Client: The target is a CPXCG motif-containing cysteine-rich protein from Arcobacteraceae: MEELNLTCPYCRQAITILLDTGVFGYTEIVDDCEVCCRPIEVSYNVEDGIVTTFNYNLIEGNEF

The starting antibody Fv is: VH: QVQLVQSGAEVKKPGASVKVSCKAFGYTFTDTVNHWVRQAPGQGLEWVGWINPENGNTNYAQKFQGRVTMTRDTSISTAYMELSRLRSDDTAVYYCARDTRVSPAPDIWGQGTMVTVSS VL: DIQMTQSPSSVSASVGDRVTIACRASESVYNQLNWYQQRPGKAPQLLIYAANNLESGVPSRFSGSGSGTDFTLTINSLQPEDFATYYCQQELIVPETFGGGTKLEIK

In silico complex, binder last:
Amino acid sequence: MEELNLTCPYCRQAITILLDTGVFGYTEIVDDCEVCCRPIEVSYNVEDGIVTTFNYNLIEGNEF
Amino acid sequence: QVQLVQSGAEVKKPGASVKVSCKAFGYTFTDTVNHWVRQAPGQGLEWVGWINPENGNTNYAQKFQGRVTMTRDTSISTAYMELSRLRSDDTAVYYCARDTRVSPAPDIWGQGTMVTVSS
Amino acid sequence: DIQMTQSPSSVSASVGDRVTIACRASESVYNQLNWYQQRPGKAPQLLIYAANNLESGVPSRFSGSGSGTDFTLTINSLQPEDFATYYCQQELIVPETFGGGTKLEIK
């Protein structure tokens, strides 16, 4: 598990998301923002147990 | 057209305050965040802070805490930055920029507002 | 705070050259790094977001690479309009910080 510290794409508050690093390659997770409770979907890549990149995916119905 | 239009240049004396406006056109103001970035003559870019127009939440760089206030008026799609107790080293161009929630990068910048602080 | 360090601080190059500009973060920012071009007297313009995504309208001679702490902006076959100052910026966490800039001058 790796802690991802980021700015929430919805409320822009500092938050932490836990990422599973037991996988290899591209994977996805949905986690609620601990401040605004909106679902955050991130796609991320794991190489040798290390998260290398991530991107936000918008979940339909959470667009403004 | 999507654009940000800032208020005009300001000349101020040390100790005064300045309030710069940034009006948004062509997009939904409350769906984005608004950054403020300054640039002293001949220098690099310095992040001042940001405001979320939806709820008014702000975050300021530490060096501006206590001197900067960022506000907005959602009825006219306008963000404001007020900097108080001005010093000569606050002389800079002040930019506003929008940052979308879909692609969080400051993609549209205002034209800049020159603030000159001199005796 | 995350410190952003650019190198070189300036570079002289000729039209047609290939130039690389480096940006280093003091801790991992993953791919949450943007590149900007600033011409004298103008506002910065976004070139690249999320390390390697070309902003709409930016010529394909610009590219970005890297993740974690080490990033590179590459300009293939320099054009006269590319002589400007380039900035990296991390957008992982506040305060969002810029590199010190790299001035690209005509040789």
């Amino acid at each position: 598990m790796e802690e991802l510290n980021l700015t929430c794409p919805y409320c822009r508050q500092a938050i932490t998301i836990l990422l599973d690093t037991g996988v290899f390659g591209y994977t996805e997770i949905v986690d609620d923002c601990e401040v605004c409770c909106r679902p955050i979907e991130v796609s991320y890549n794991v190489e040798d147990g290390i998260v290398t990149t991530f991107n936000y995916n918008l979940i339909e119905g959470n667009e403004f | 057209q999507v654009q940000l239009v800032q208020s005009g240049a300001e000349v101020k004396k040390p100790g005064a305050s300045v309030k710069v406006s940034c009006k948004a056109f062509g997009y939904t103001f409350t769906d984005t965040v608004n950054h403020w970035v300054r640039q002293a003559p001949g220098q690099g870019l310095e992040w001042v802070g940001w405001i979320n127009p939806e709820n008014g939440n702000t975050n300021y760089a530490q060096k501006f805490q206590g001197r900067v206030t960022m506000t907005r008026d959602t009825s006219i799609s306008t963000a404001y930055m007020e900097l108080s107790r001005l010093r000569s080293d606050d002389t800079a161009v002040y930019y506003c920029a929008r940052d979308t929630r879909v692609s969080p990068a400051p993609d549209i910048w205002g034209q800049g507002t020159m603030v000159t602080v001199s005796s | 705070d995350i410190q952003m360090t650019q190198s070189p601080s300036s570079v002289s190059a000729s039209v047609g050259d290939r130039v690389t500009i480096a940006c280093r973060a003091s801790e991992s920012v993953y791919n949450q790094l943007n590149w900007y071009q600033q011409r004298p007297g103008k506002a910065p313009q976004l070139l690249i977001y999320a390390a390697n995504n070309l902003e709409s309208g930016v010529p394909s001679r610009f590219s970005g690479s890297g993740s974690g702490t080490d990033f590179t902006l590459t300009i293939n076959s320099l054009q006269p309009e590319d002589f400007a100052t380039y900035y990296c910026q991390q957008e992982l966490i506040v305060p969002e910080t810029f590199g010190g800039g790299t001035k690209l001058e005509i040789k």

Consultant: All structures and outcomes here are computed predictions, unconfirmed by experiment.

Client: Numbering each chain sequentially, the first step is heavy Asp99Ser + light Tyr30Gln. What happens?

Consultant: Asp99 forms a salt bridge with target Arg12, while Tyr30 hydrogen-bonds to target Glu2 and rests against Leu4, Val51, Thr52 and Phe54. The modelled interface deteriorates sharply, leaving no reliable pose. Losing the charge pair and the ring could both matter.

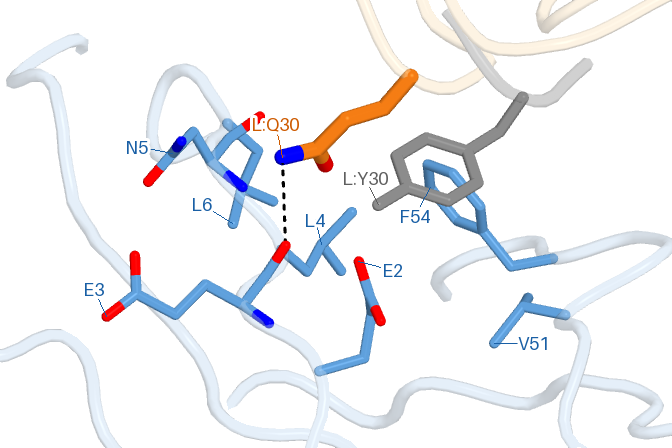
Light Tyr30Gln, with the old side chain gray, the new one orange, and target residues including Glu2, Leu4 and Phe54 blue. Only one of the repeated predictions is pictured each time, with dashes for its possible hydrogen bonds; the discussion ignores those that don't recur across predictions.

Client: What about heavy Arg101Gly + light Tyr30Phe, again from the start?

Consultant: Arg101 touches target Tyr10 and sits near the like-charged Arg38; Tyr30 bonds to target Glu2. The variant comes out behind, with no dependable placement. Glycine may loosen CDR-H3, or the tyrosine hydroxyl may be missed.

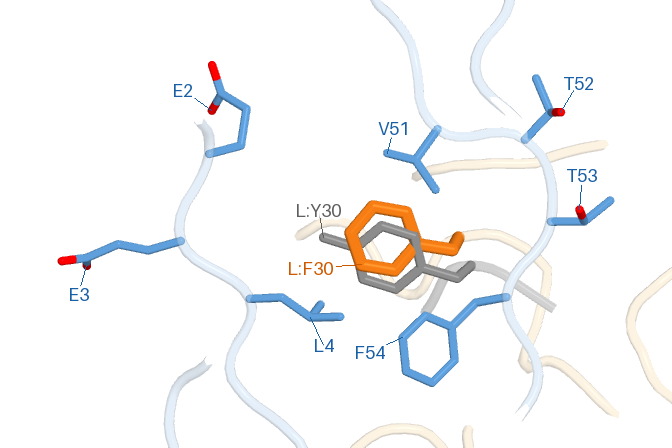
Light Tyr30Phe beside target Glu2, Leu4 and Phe54.

Client: And heavy Ser103Ile + light Asn31Trp?

Consultant: Ser103 has no consistent contact. Asn31 touches target Thr53 and hydrogen-bonds to Asn55 and the Phe54 backbone. This pair is predicted to bind better and is kept. In a shifted pose, Ile103 meets target Tyr56 and Trp31 covers target Leu4, Val51 and Phe54. Heavy Pro104 gains contacts while light Tyr30 loses some. Burying nonpolar strand residues probably helps, though this step cannot separate the mutations.

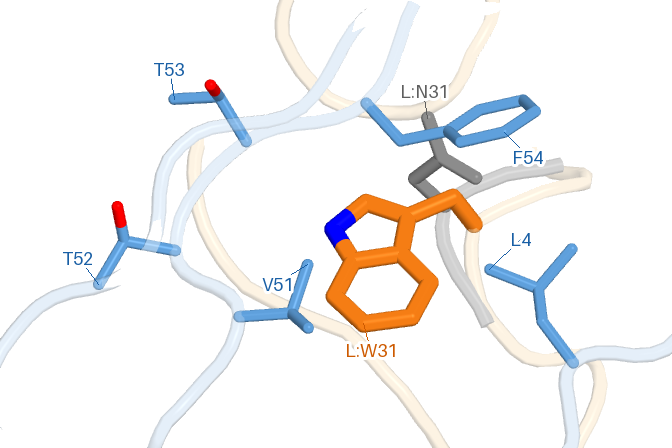
Light Asn31Trp near target Leu4, Val51 and Phe54, with the old binder overlaid on the new pose.

Client: How does heavy Pro104Glu + light Asn53Ser fare?

Consultant: Pro104 now lies against target Thr7, Pro9 and Tyr56, with a backbone hydrogen bond to Arg12. Asn53 bonds to target Asn55 and the Phe54 backbone. The variant falls far behind the best design so far. Its pose is uncertain, but glutamate may disturb the loop's shape, and serine may be too short for those bonds.

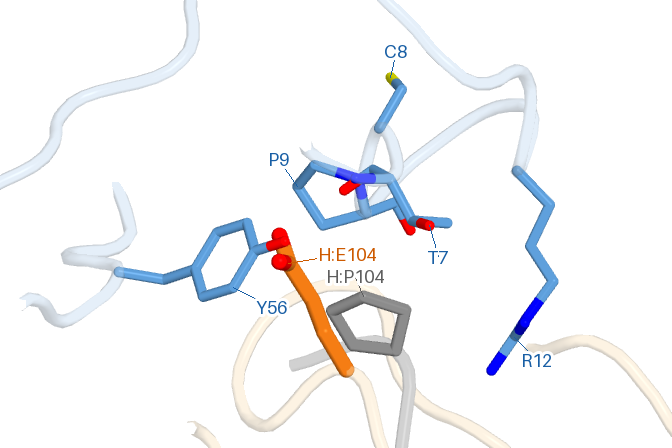
Heavy Pro104Glu, overlaid on the earlier pose, near target Thr7, Pro9, Arg12 and Tyr56.

Client: What does heavy Val33Phe do alone?

Consultant: Val33, in CDR-H1, touches only target Arg12. The modelled interface improves, and Phe33 is carried forward. The ring keeps that contact and reaches target Tyr10 and Cys11, probably covering loop surface that valine cannot.

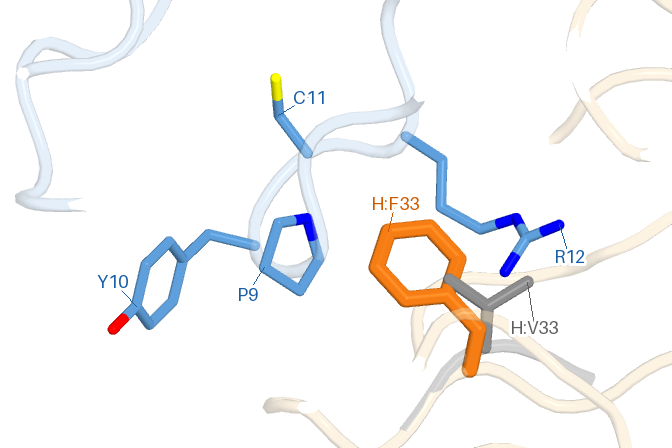
Heavy Val33Phe beside target Tyr10, Cys11 and Arg12.

Client: Next is heavy Trp50Glu + light Val94Leu.

Consultant: Trp50 leans on target Arg12, and Val94 has no steady partner. Predicted binding is much worse. Glu50 forms a salt bridge with Arg12 and Leu94 touches target Thr7 and Arg12, but the pose moves. Heavy Asp99 loses its own bridge, and heavy Phe33 and Val102 lose target Cys11 and Leu58, respectively. The new charge pair apparently cannot replace the arrangement it displaces.

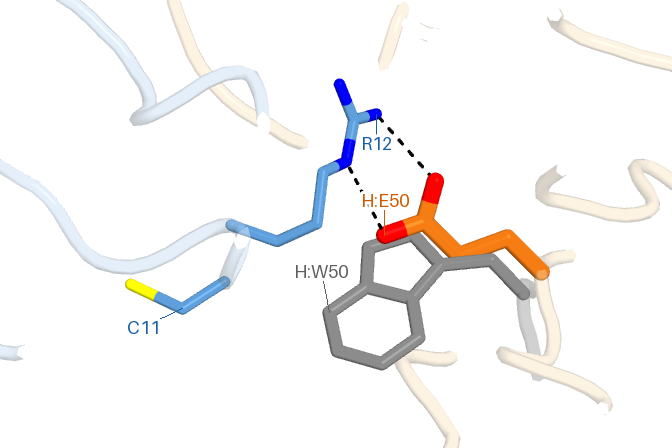
Heavy Trp50Glu beside target Cys11 and Arg12.

Client: What about light Trp31Asn?

Consultant: Trp31 spans target Leu4 and Val51 through Phe54. This reversal comes out behind. The pose shifts, Asn31 recovers its original hydrogen bonds and light Tyr30 regains target Glu2, but heavy Pro104 leaves target Thr7 and Pro9. The broad ring seems worth more than those polar bonds.

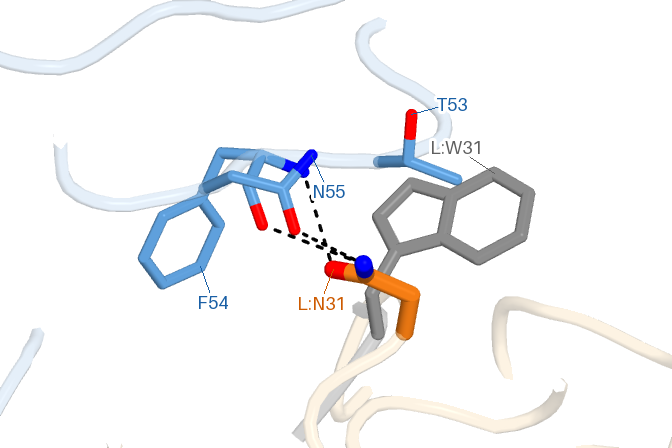
Light Trp31Asn near target Thr53, Phe54 and Asn55, with the old binder overlaid on the new pose.

Client: And heavy Arg101Ile?

Consultant: In the best design so far, Arg101 merely sits near target Arg38, another positive charge. The modelled interface deteriorates greatly, and no trustworthy pose emerges. The contacts do not explain this, since removing a repulsion would ordinarily help.

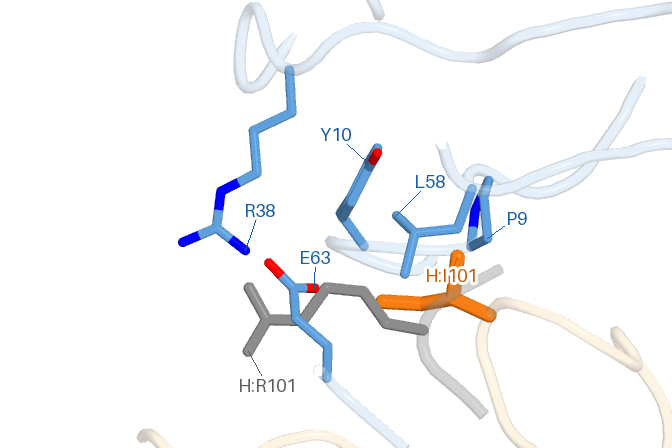
Heavy Arg101Ile with target Tyr10, Arg38 and Leu58.

Client: How about light Tyr30Asp + light Ala50Ser?

Consultant: Tyr30 now rests on target Leu4 and Asn5, while Ala50 grazes target Phe54. The pair comes out ahead and becomes the best design so far. Asp30 still touches Leu4 and adds hydrogen bonds to Asn5, including its backbone; Ser50 only brushes target Phe54 and Tyr56. The new bonds are a plausible reason, but neither mutation is tested alone.

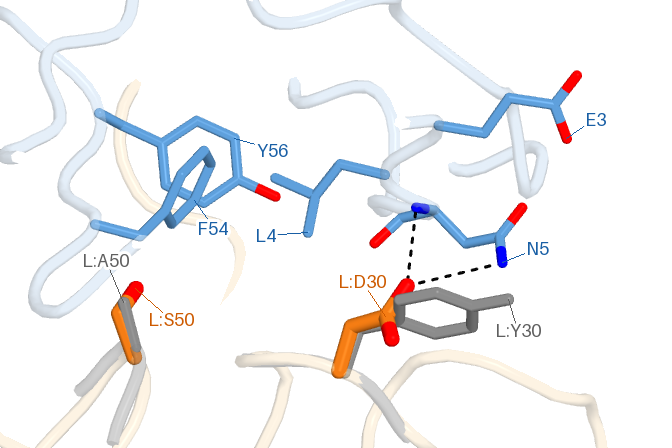
Light Tyr30Asp + light Ala50Ser with target Leu4, Asn5, Phe54 and Tyr56.

Client: From there, what does light Trp31Asn + light Ser50Ala do?

Consultant: Trp31 covers target Leu4 and Val51 through Phe54, and Ser50 skims target Phe54 and Tyr56. The variant is predicted to bind far worse. Asn31 retains only Phe54, and Ala50 just reaches Tyr56, suggesting that too much surface is uncovered.

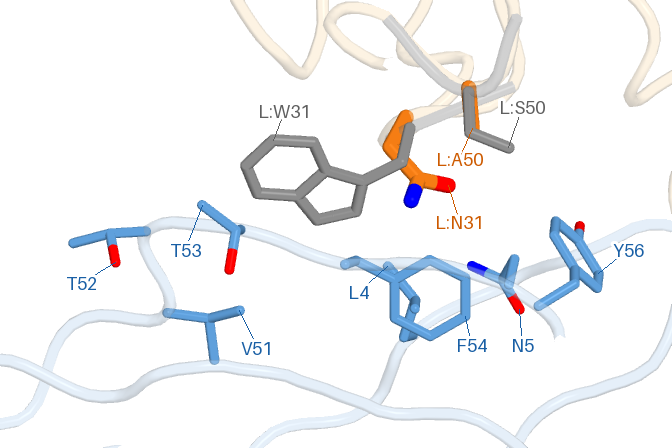
Light Trp31Asn + light Ser50Ala with target Leu4, Val51, Phe54 and Tyr56.

Client: And heavy Pro104Leu + light Trp31Asn?

Consultant: Pro104 contacts target Thr7, Pro9, Arg12 and Tyr56, while Trp31 occupies its strand patch. The prediction puts this far behind, without a settled pose. Two contact areas are probably disturbed at once, so leucine's own effect is unclear.

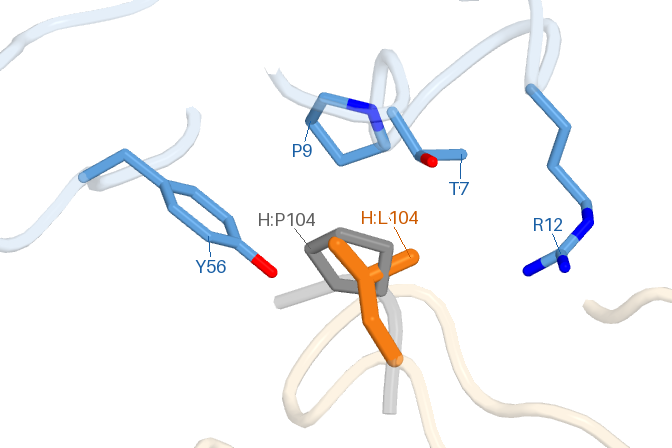
Heavy Pro104Leu among target Thr7, Pro9, Arg12 and Tyr56.

Client: What if light Trp31Asn is made alone in this background?

Consultant: Trp31 starts with the same contacts around target Leu4 and Phe54. The modelled interface deteriorates severely. Asn31 touches only Phe54, heavy Pro104 loses its backbone bond to target Arg12, and light Asn53 stops resting against target Asn55. The penalty exceeds that of the earlier single reversal, perhaps because light Tyr30 is no longer there to cover the vacated patch.

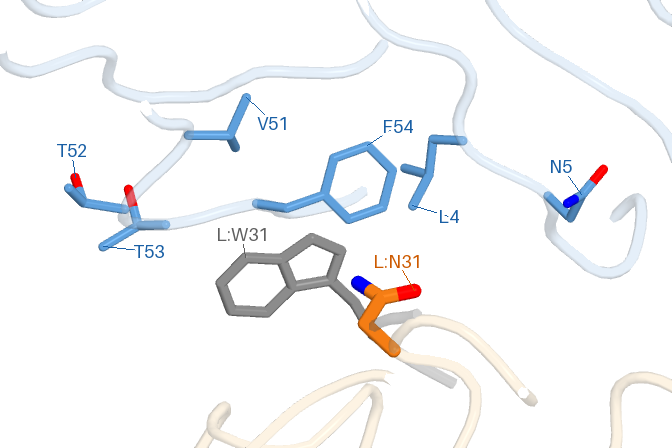
Light Trp31Asn beside target Leu4, Val51 and Phe54.

Client: Then heavy Phe33Val + light Trp31Asn?

Consultant: Phe33 lies along target Tyr10, Cys11 and Arg12, and Trp31 across the target's strands. Binding is predicted to be much worse, and the binder cannot be placed with confidence. Shrinking both rings likely removes support from both areas.

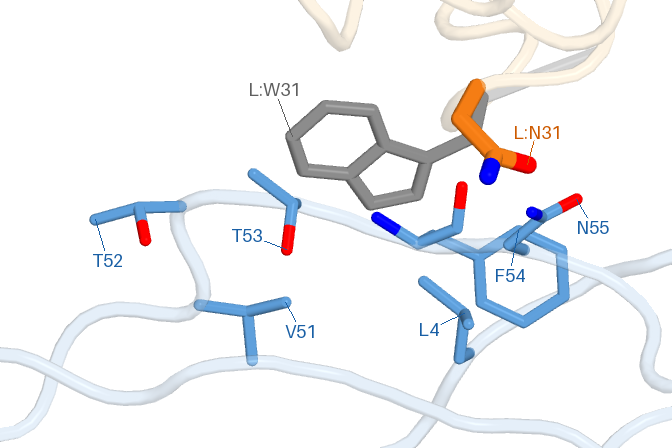
Light Trp31Asn, overlaid on the earlier pose, near target Leu4, Val51 and Phe54.

Client: What happens with heavy His35Tyr + light Leu92Asp?

Consultant: His35 touches and hydrogen-bonds to target Arg12; Leu92 sits against target Asn5 and Leu6. This comes out far behind, with no reliable contacts to inspect. Tyrosine may crowd the arginine, and aspartate would put a charge beside a nonpolar side chain.

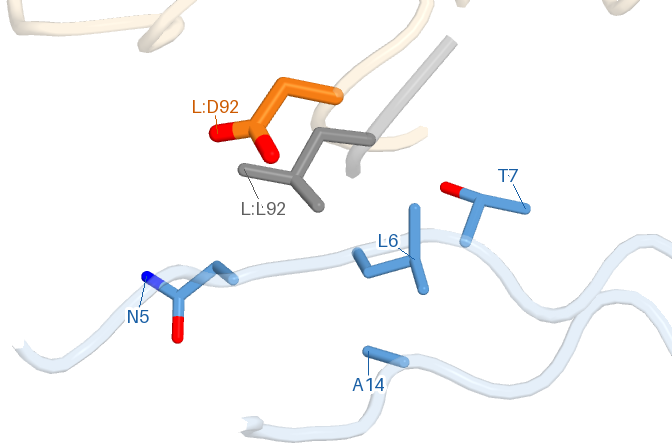
Light Leu92Asp near target Asn5, Leu6 and Thr7.

Client: And heavy Phe33Arg + light Glu96Ala?

Consultant: Phe33 covers target Tyr10 through Arg12, and Glu96 forms a salt bridge with that arginine. The modelled interface deteriorates steeply, leaving the pose unresolved. Adding a positive charge near Arg12 while removing a negative one probably makes the site inhospitable.

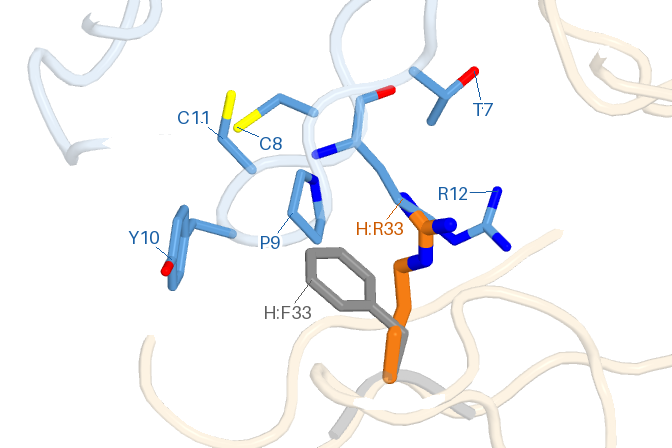
Heavy Phe33Arg, overlaid on the earlier pose, near target Tyr10, Cys11 and Arg12.

Client: Which design ranks highest overall?

Consultant: The one carrying heavy Val33Phe + heavy Ser103Ile + light Tyr30Asp + light Asn31Trp + light Ala50Ser. It is predicted to bind far better than the start, with moderate confidence in its interface: VH: QVQLVQSGAEVKKPGASVKVSCKAFGYTFTDTFNHWVRQAPGQGLEWVGWINPENGNTNYAQKFQGRVTMTRDTSISTAYMELSRLRSDDTAVYYCARDTRVIPAPDIWGQGTMVTVSS VL: DIQMTQSPSSVSASVGDRVTIACRASESVDWQLNWYQQRPGKAPQLLIYSANNLESGVPSRFSGSGSGTDFTLTINSLQPEDFATYYCQQELIVPETFGGGTKLEIK

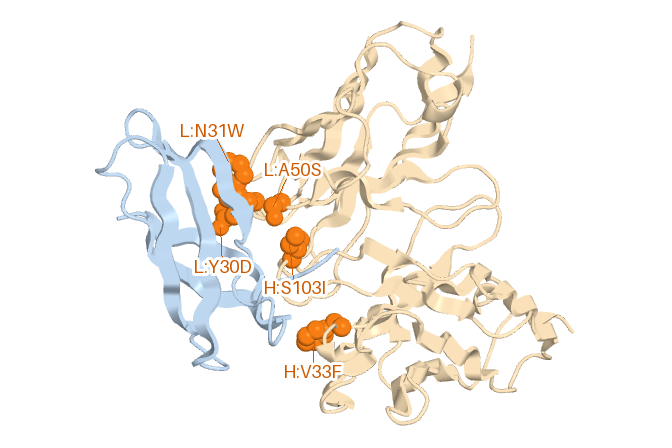
The whole final complex, with the target pale blue, the binder pale orange and side chains that differ from the start as orange spheres.

Client: So what does this target want from a binder?

Consultant: The predictions favor two aromatic side chains, each supported by a single mutation: light Trp31 across target Leu4 and Val51 through Phe54, and heavy Phe33 along target Tyr10 through Arg12.

They also favor surrounding target Arg12, with acids at heavy Asp99, light Glu91 and light Glu96 and rings at heavy His35 and Trp50. Heavy Val102, heavy Pro104 and light Leu92 supply nonpolar contact, while light Asp30, Gln32 and Asn53 hydrogen-bond to target Asn5, Tyr56 and Asn55, respectively. These preferences are less certain, resting on paired mutations or modelled contacts alone.

The predictions argue against shrinking light Trp31 to asparagine or swapping heavy Arg101 for isoleucine. More tentatively, they favor keeping the acids around target Arg12 and avoiding charged side chains at heavy 33, 50 and 104 and light 92.